Fitting a minibinder to a nuclear transport factor 2 family protein

This site asks a binder to cover nonpolar side chains, among them a tyrosine, leucines, a valine and prolines, while accommodating the arginines and aspartates beside them. Burying hydrocarbon is generally favorable, but stripping water from a charge is costly unless a partner takes its place. The target is a nuclear transport factor 2 family protein from the Terrabacteria group, and the binder is a helical miniprotein of 67 residues. Nothing here has been assayed: the structures and all effects on binding are a model's predictions.

Target sequence: MSDLDELRDRYHRSVEALITGDPEPQKPLWSRRDDVTLANPYGPPVKGWDRVCEVAARAASRLREGEGLTFDRISAYEAGDLAYEVGIQRFRAKLDGADDLSPVALRVTTVFRREDDGWKIVHRHADTLPEAQAT

Starting binder sequence: SSKPLTAYDRALVRVLLVEAREEGNEEAYRELRAILRSGDRHRLRIFSTFLGIDPDSEEKREAVAAA

In the starting model, the binder's third helix lies against target strand residues, including Val104 and Leu106, and the loop carrying Leu95 and Asp96. The binder's second and third helices both meet target Tyr42, on another loop, and binder Asp54 forms a salt bridge with target Arg62. Each round makes one mutation in the reference, meaning the best design so far, which at first is the starting sequence.

Round 1. The binder bearing T49V is predicted to stick to the target about as well as the reference. Binder Thr49, in the third helix, rests against target Arg62 and Leu63. Valine, similar in shape but with a methyl for the hydroxyl, keeps those contacts and reaches target Leu95, while binder Ser48 and Pro55 lose their hold on target Asp96. Gain and loss may cancel, and threonine stays.

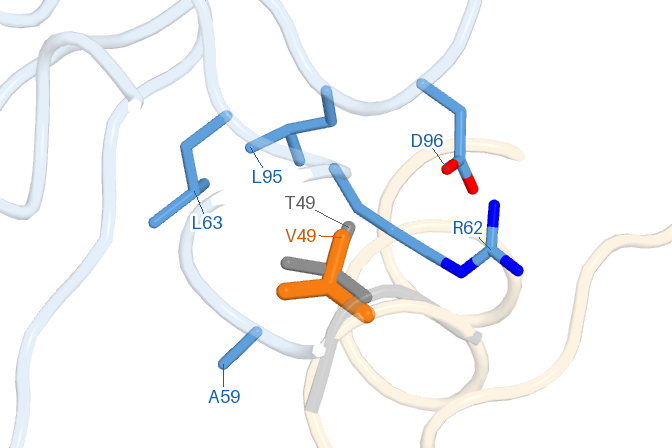
T49V, with the old side chain in gray, the new one in orange, and target residues including Arg62, Leu63, Leu95 and Asp96 in blue. Each close-up shows one of several predicted models, with close polar atoms joined by dashes; the discussion ignores those that don't recur across predictions.

Round 2. Versus the reference, the F47M variant is predicted to be about an equally good binder. Binder Phe47, in the third helix, leans on target Tyr42, and methionine does likewise, so a flexible nonpolar chain can apparently stand in for the ring. A hydrogen bond also appears between the backbone of binder Gly52 and target Arg58, without evident benefit. The mutation is not kept.

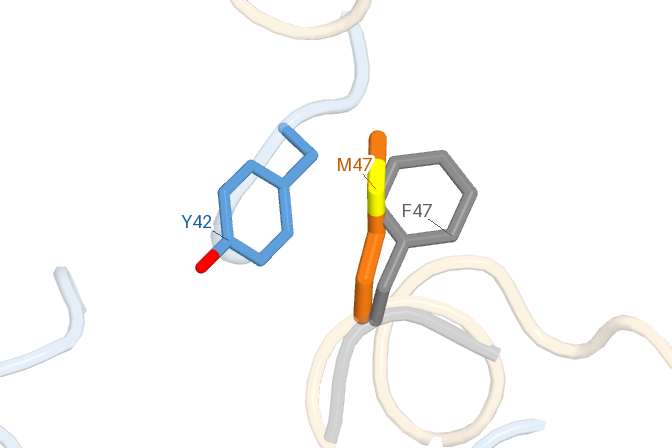
F47M on the binder, beside target Tyr42.

Round 3. For E27Y, computed affinity shows no real departure from the reference. Binder Glu27, in the second helix, touches target Tyr42 and hydrogen bonds to its backbone, but sits near the negative charge of target Asp127. Tyrosine keeps the packing and sheds both the hydrogen bond and the repulsion, plausibly an even trade. Glu27 remains.

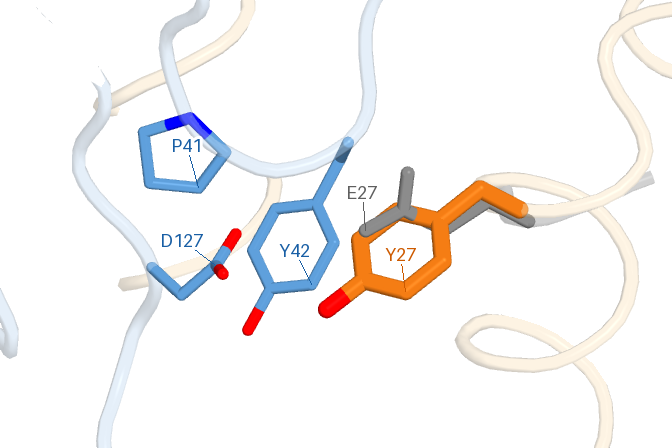
E27Y with target Pro41, Tyr42 and Asp127.

Round 4. Under T49K, the interface is expected to become far weaker. Threonine lies against target Arg62 and Leu63, but the lysine variant cannot be placed reliably, so there are no new contacts to read. A reasonable inference is that a positive charge is unwelcome between an arginine and nonpolar side chains. The mutation is dropped.

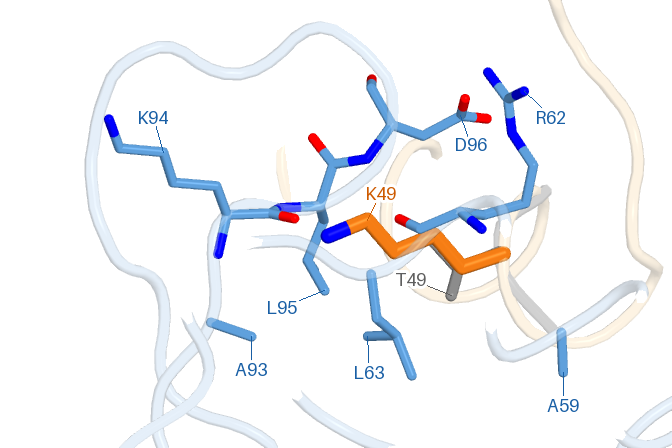
T49K laid onto the earlier design's pose, with target residues including Arg62, Leu63, Lys94 and Leu95.

Round 5. The prediction for the F47E variant is that it binds the target far worse. The phenylalanine that covers target Tyr42 gives way to a carboxylate, and no trustworthy binding arrangement emerges. Since methionine serves here, the trouble is probably the cost of burying a charge, more than the loss of aromaticity. Phe47 stays.

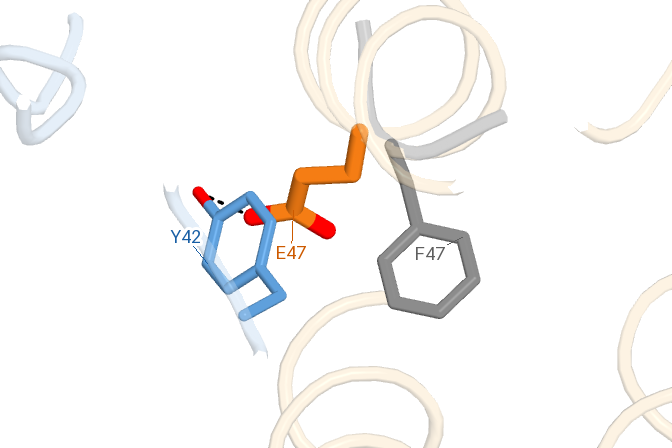
F47E shown next to target Tyr42.

Round 6. Taken alone, the T49Y variant may well bind as tightly as the reference, according to the model. Tyrosine retains threonine's contacts with target Arg62 and Leu63, extends to Ala59 and Leu95, and hydrogen bonds to the Ala59 backbone, while its own backbone bonds to Arg62. Binder Phe50 also gains target Tyr42 and Thr128. However, binder Ser48 loses its hydrogen bond to target Asp96, and binder Asp54 loses its packing and salt bridge with Arg62. The large ring seems to fit at the expense of neighboring polar contacts, and it is not adopted.

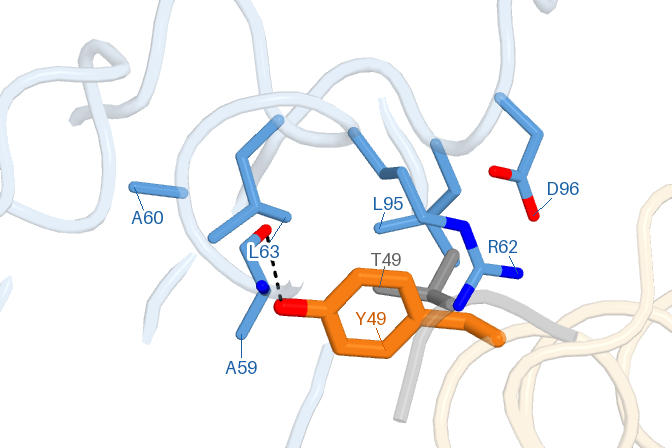
T49Y among target Ala59, Arg62, Leu63, Leu95 and Asp96.

Round 7. The binder bearing E31N is predicted to stick less well than the reference. Binder Glu31, in the second helix, lies against target Tyr42, and so does asparagine, so the contacts do not explain the decline. Glutamate's length or charge may matter, and it is retained.

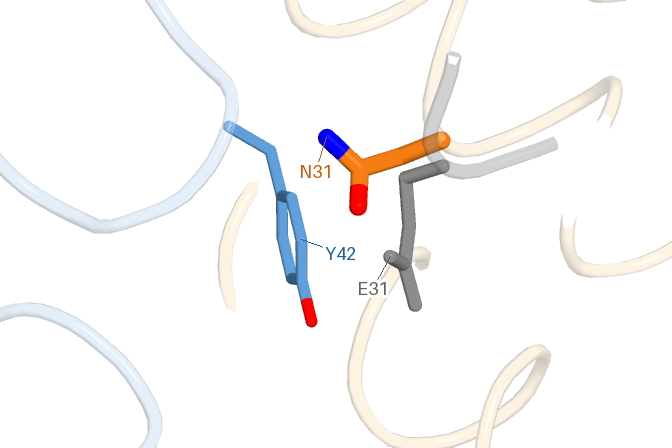
E31N alongside target Tyr42.

Round 8. Against the reference, the E31L variant is modelled as much the weaker binder. Leucine might seem a natural replacement for a glutamate touching target Tyr42, yet the model finds no dependable complex. With the asparagine result, this suggests that glutamate supplies something beyond packing, perhaps a charge that helps organize the binder itself. The reference is unchanged.

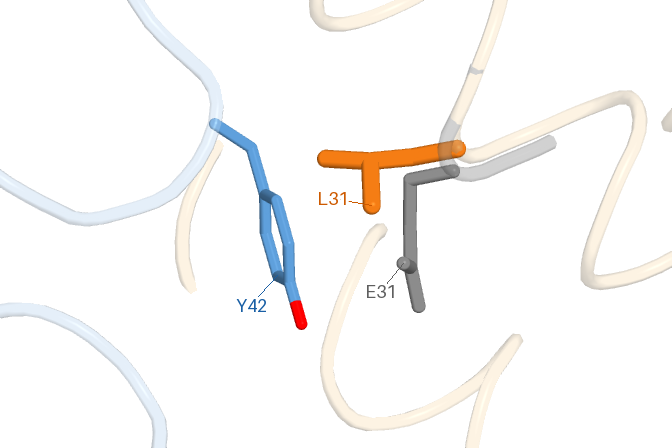
E31L and the target's Tyr42.

Round 9. For A28I, computed affinity declines from the reference. Binder Ala28, in the second helix, only grazes target Tyr42, and isoleucine makes no persistent target contact. Meanwhile binder Asn25 loses its hydrogen bond to the Tyr42 backbone, and binder Glu27 no longer rests against that residue. The added bulk probably displaces these neighbors, and alanine stays.

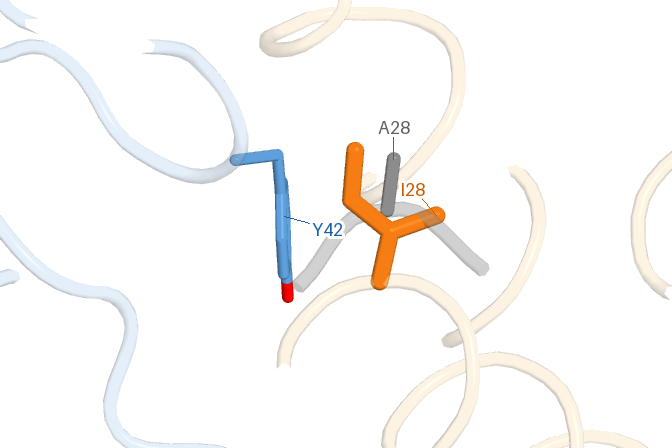
A28I drawn with target Tyr42.

Round 10. Under I46L, the interface is predicted to become stronger. Binder Ile46, in the third helix, contacts target Leu95 and Thr128. Leucine keeps Leu95 and exchanges Thr128 for Val104 and Gln133, while binder Phe50 picks up target Tyr42 and Thr128. Moving the branch one carbon outward may let these side chains settle together into the nonpolar patch, and leucine also suits a helix better. Phe50 makes the same gains in round 6, but here they come without the polar losses. The I46L design becomes the reference.

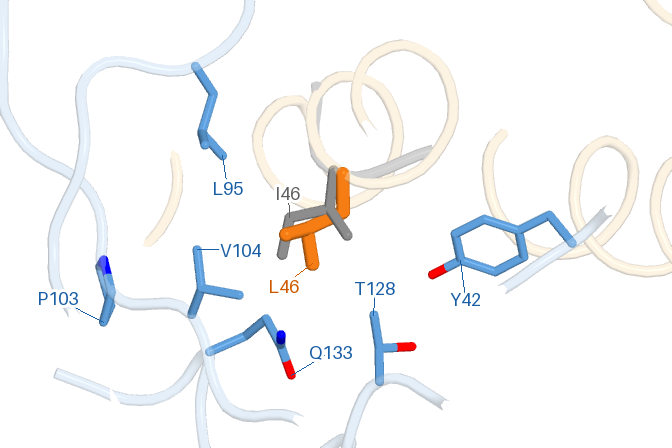
I46L with target residues including Leu95, Val104, Thr128 and Gln133.

Round 11. As for the H42S variant, it is expected to bind worse than the new reference. Binder His42, in the third helix, touches target Pro103 and Gln133 and hydrogen bonds to the Pro103 backbone. Serine merely brushes target Leu95 and Ser102, apparently too short to preserve that bond. An added contact between binder Leu46 and target Thr128 does not make up the difference, and histidine is kept.

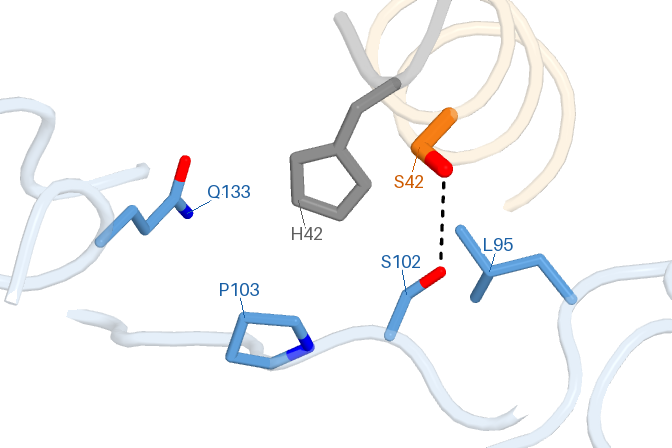
H42S near target Leu95, Ser102, Pro103 and Gln133.

Round 12. Added to the Leu46 design, F47M is predicted to give about as tight a binder as the reference. Methionine again takes over phenylalanine's contact with target Tyr42. This time binder Lys3 gains a salt bridge with target Asp100, to no apparent advantage. The result agrees with round 2, and Phe47 remains.

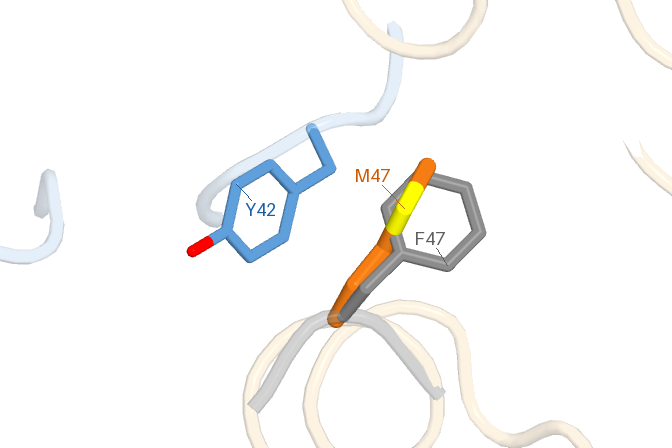
F47M in close-up with target Tyr42.

Round 13. The binder bearing A28V is predicted to hold the target less well than the reference. Valine, like alanine, makes only glancing contact with target Tyr42, but binder Asn25 again loses its hydrogen bond there and binder Glu27 its packing. Moving Glu27 away from the like charge of target Asp127 does not compensate. Both branched replacements disturb the same neighbors, which suggests that the position needs to be small. Ala28 stays.

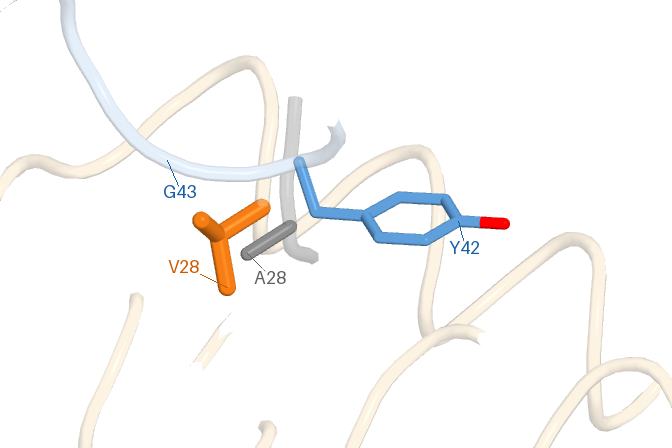
A28V with target Tyr42 and Gly43.

Round 14. Versus the reference, the N25Y variant is probably an equally good binder, as modelled. Binder Asn25, in the loop before the second helix, hydrogen bonds to the backbone of target Tyr42. Tyrosine gives that up and lies against target Pro44 instead. Aromatic rings often pair well with proline, so one interaction may replace the other. The mutation is not carried forward.

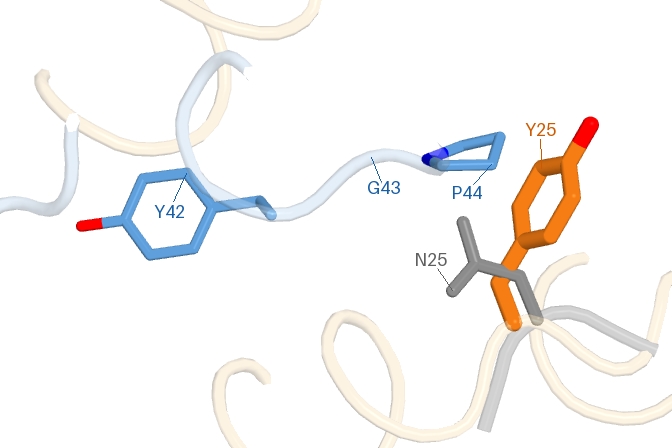
N25Y beside target Tyr42, Gly43 and Pro44.

Round 15. For F47E, now in the Leu46 background, computed affinity falls far below the reference. As in round 5, replacing the ring that meets target Tyr42 leaves no credible model of the complex. The gain at position 46 evidently cannot rescue a charge here, and the mutation is discarded.

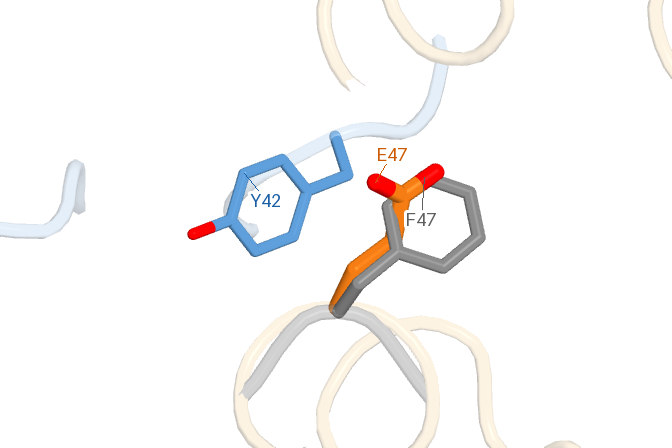
F47E in close-up with target Tyr42.

Round 16. Under H42F, the interface is expected to weaken. Phenylalanine keeps histidine's contact with target Gln133 and adds Leu95 and Ser102, but loses both the packing against Pro103 and the hydrogen bond to its backbone. Serine loses these too, which points to the Pro103 interaction as more important than bulk alone. Binder His42 is retained.

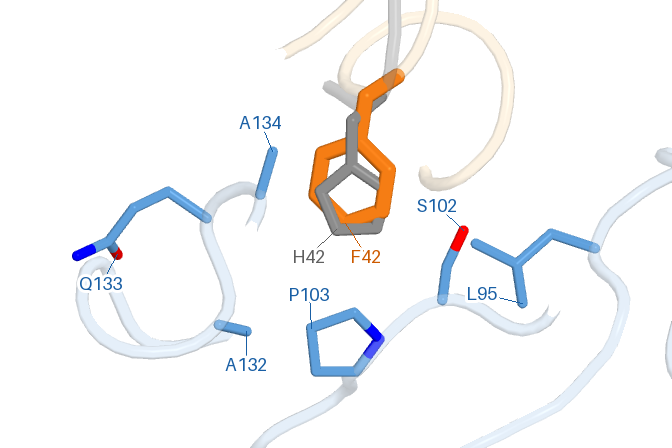
H42F with target residues including Leu95, Ser102, Pro103 and Gln133.

Round 17. The verdict on the F50L variant is far worse predicted binding. Binder Phe50, in the third helix, spans target Pro41, Tyr42, Val104, Leu106 and Thr128, whereas leucine reaches only Pro41. Binder Thr49 gains contact with target Leu95, and binder Asp54 comes near the like charge of target Asp96. Leucine is nonpolar but presumably lacks the breadth to bridge the target's loop and strands. Phe50 stays.

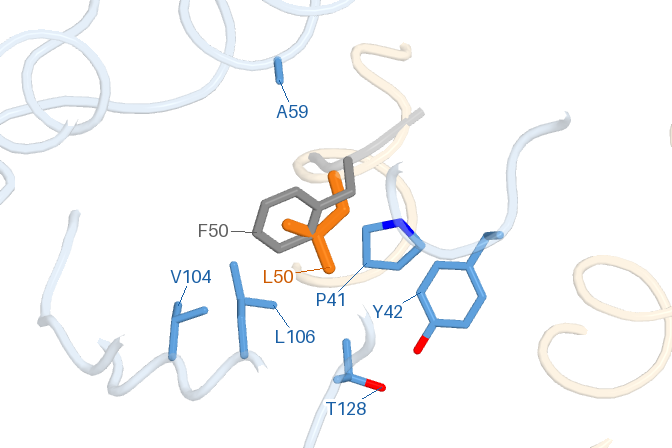
F50L with target residues including Pro41, Tyr42, Val104, Leu106 and Thr128.

Round 18. As a single further change, S48N is predicted to make the binder grip more tightly than the reference. Binder Ser48, in the third helix, hydrogen bonds to target Asp96. Asparagine preserves the bond and also rests against the aspartate, so the longer amide probably fits this loop more closely. The mutation is kept.

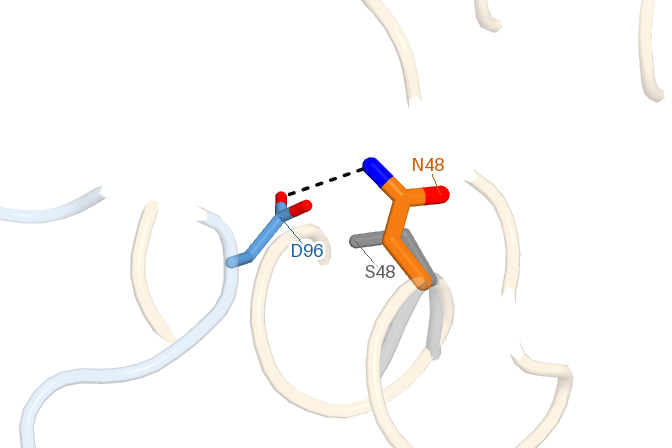
S48N next to target Asp96.

The best design overall carries I46L and S48N, both in the third helix. It is predicted to bind far better than the starting design, and its interface is modelled with confidence.

Final binder sequence: SSKPLTAYDRALVRVLLVEAREEGNEEAYRELRAILRSGDRHRLRLFNTFLGIDPDSEEKREAVAAA

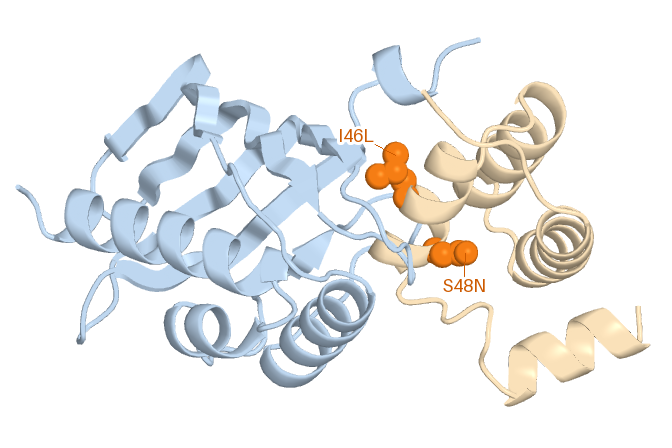
The final complex, with the target in pale blue, the binder in pale orange, and the changed side chains, Leu46 and Asn48, as orange spheres.

For this target, the predictions favor a nonpolar face on the binder's third helix. That means a broad ring at position 50 to span target Pro41, Tyr42 and the strands, leucine at 46 against target Leu95 and Val104, and phenylalanine or methionine at 47 against target Tyr42. Around that face they favor polar side chains of suitable reach: histidine at 42 for the backbone of target Pro103, asparagine at 48 for target Asp96, and glutamate at 31 beside target Tyr42.

Binder positions 25 and 27 accept tyrosine, and 49 accepts valine or tyrosine, all without predicted gain. The changes to avoid, on these predictions, are glutamate at 47, lysine at 49, shrinking Phe50 to leucine, branched bulk in place of Ala28, asparagine or leucine at 31, and replacements for His42 that give up its hydrogen bond to the target backbone.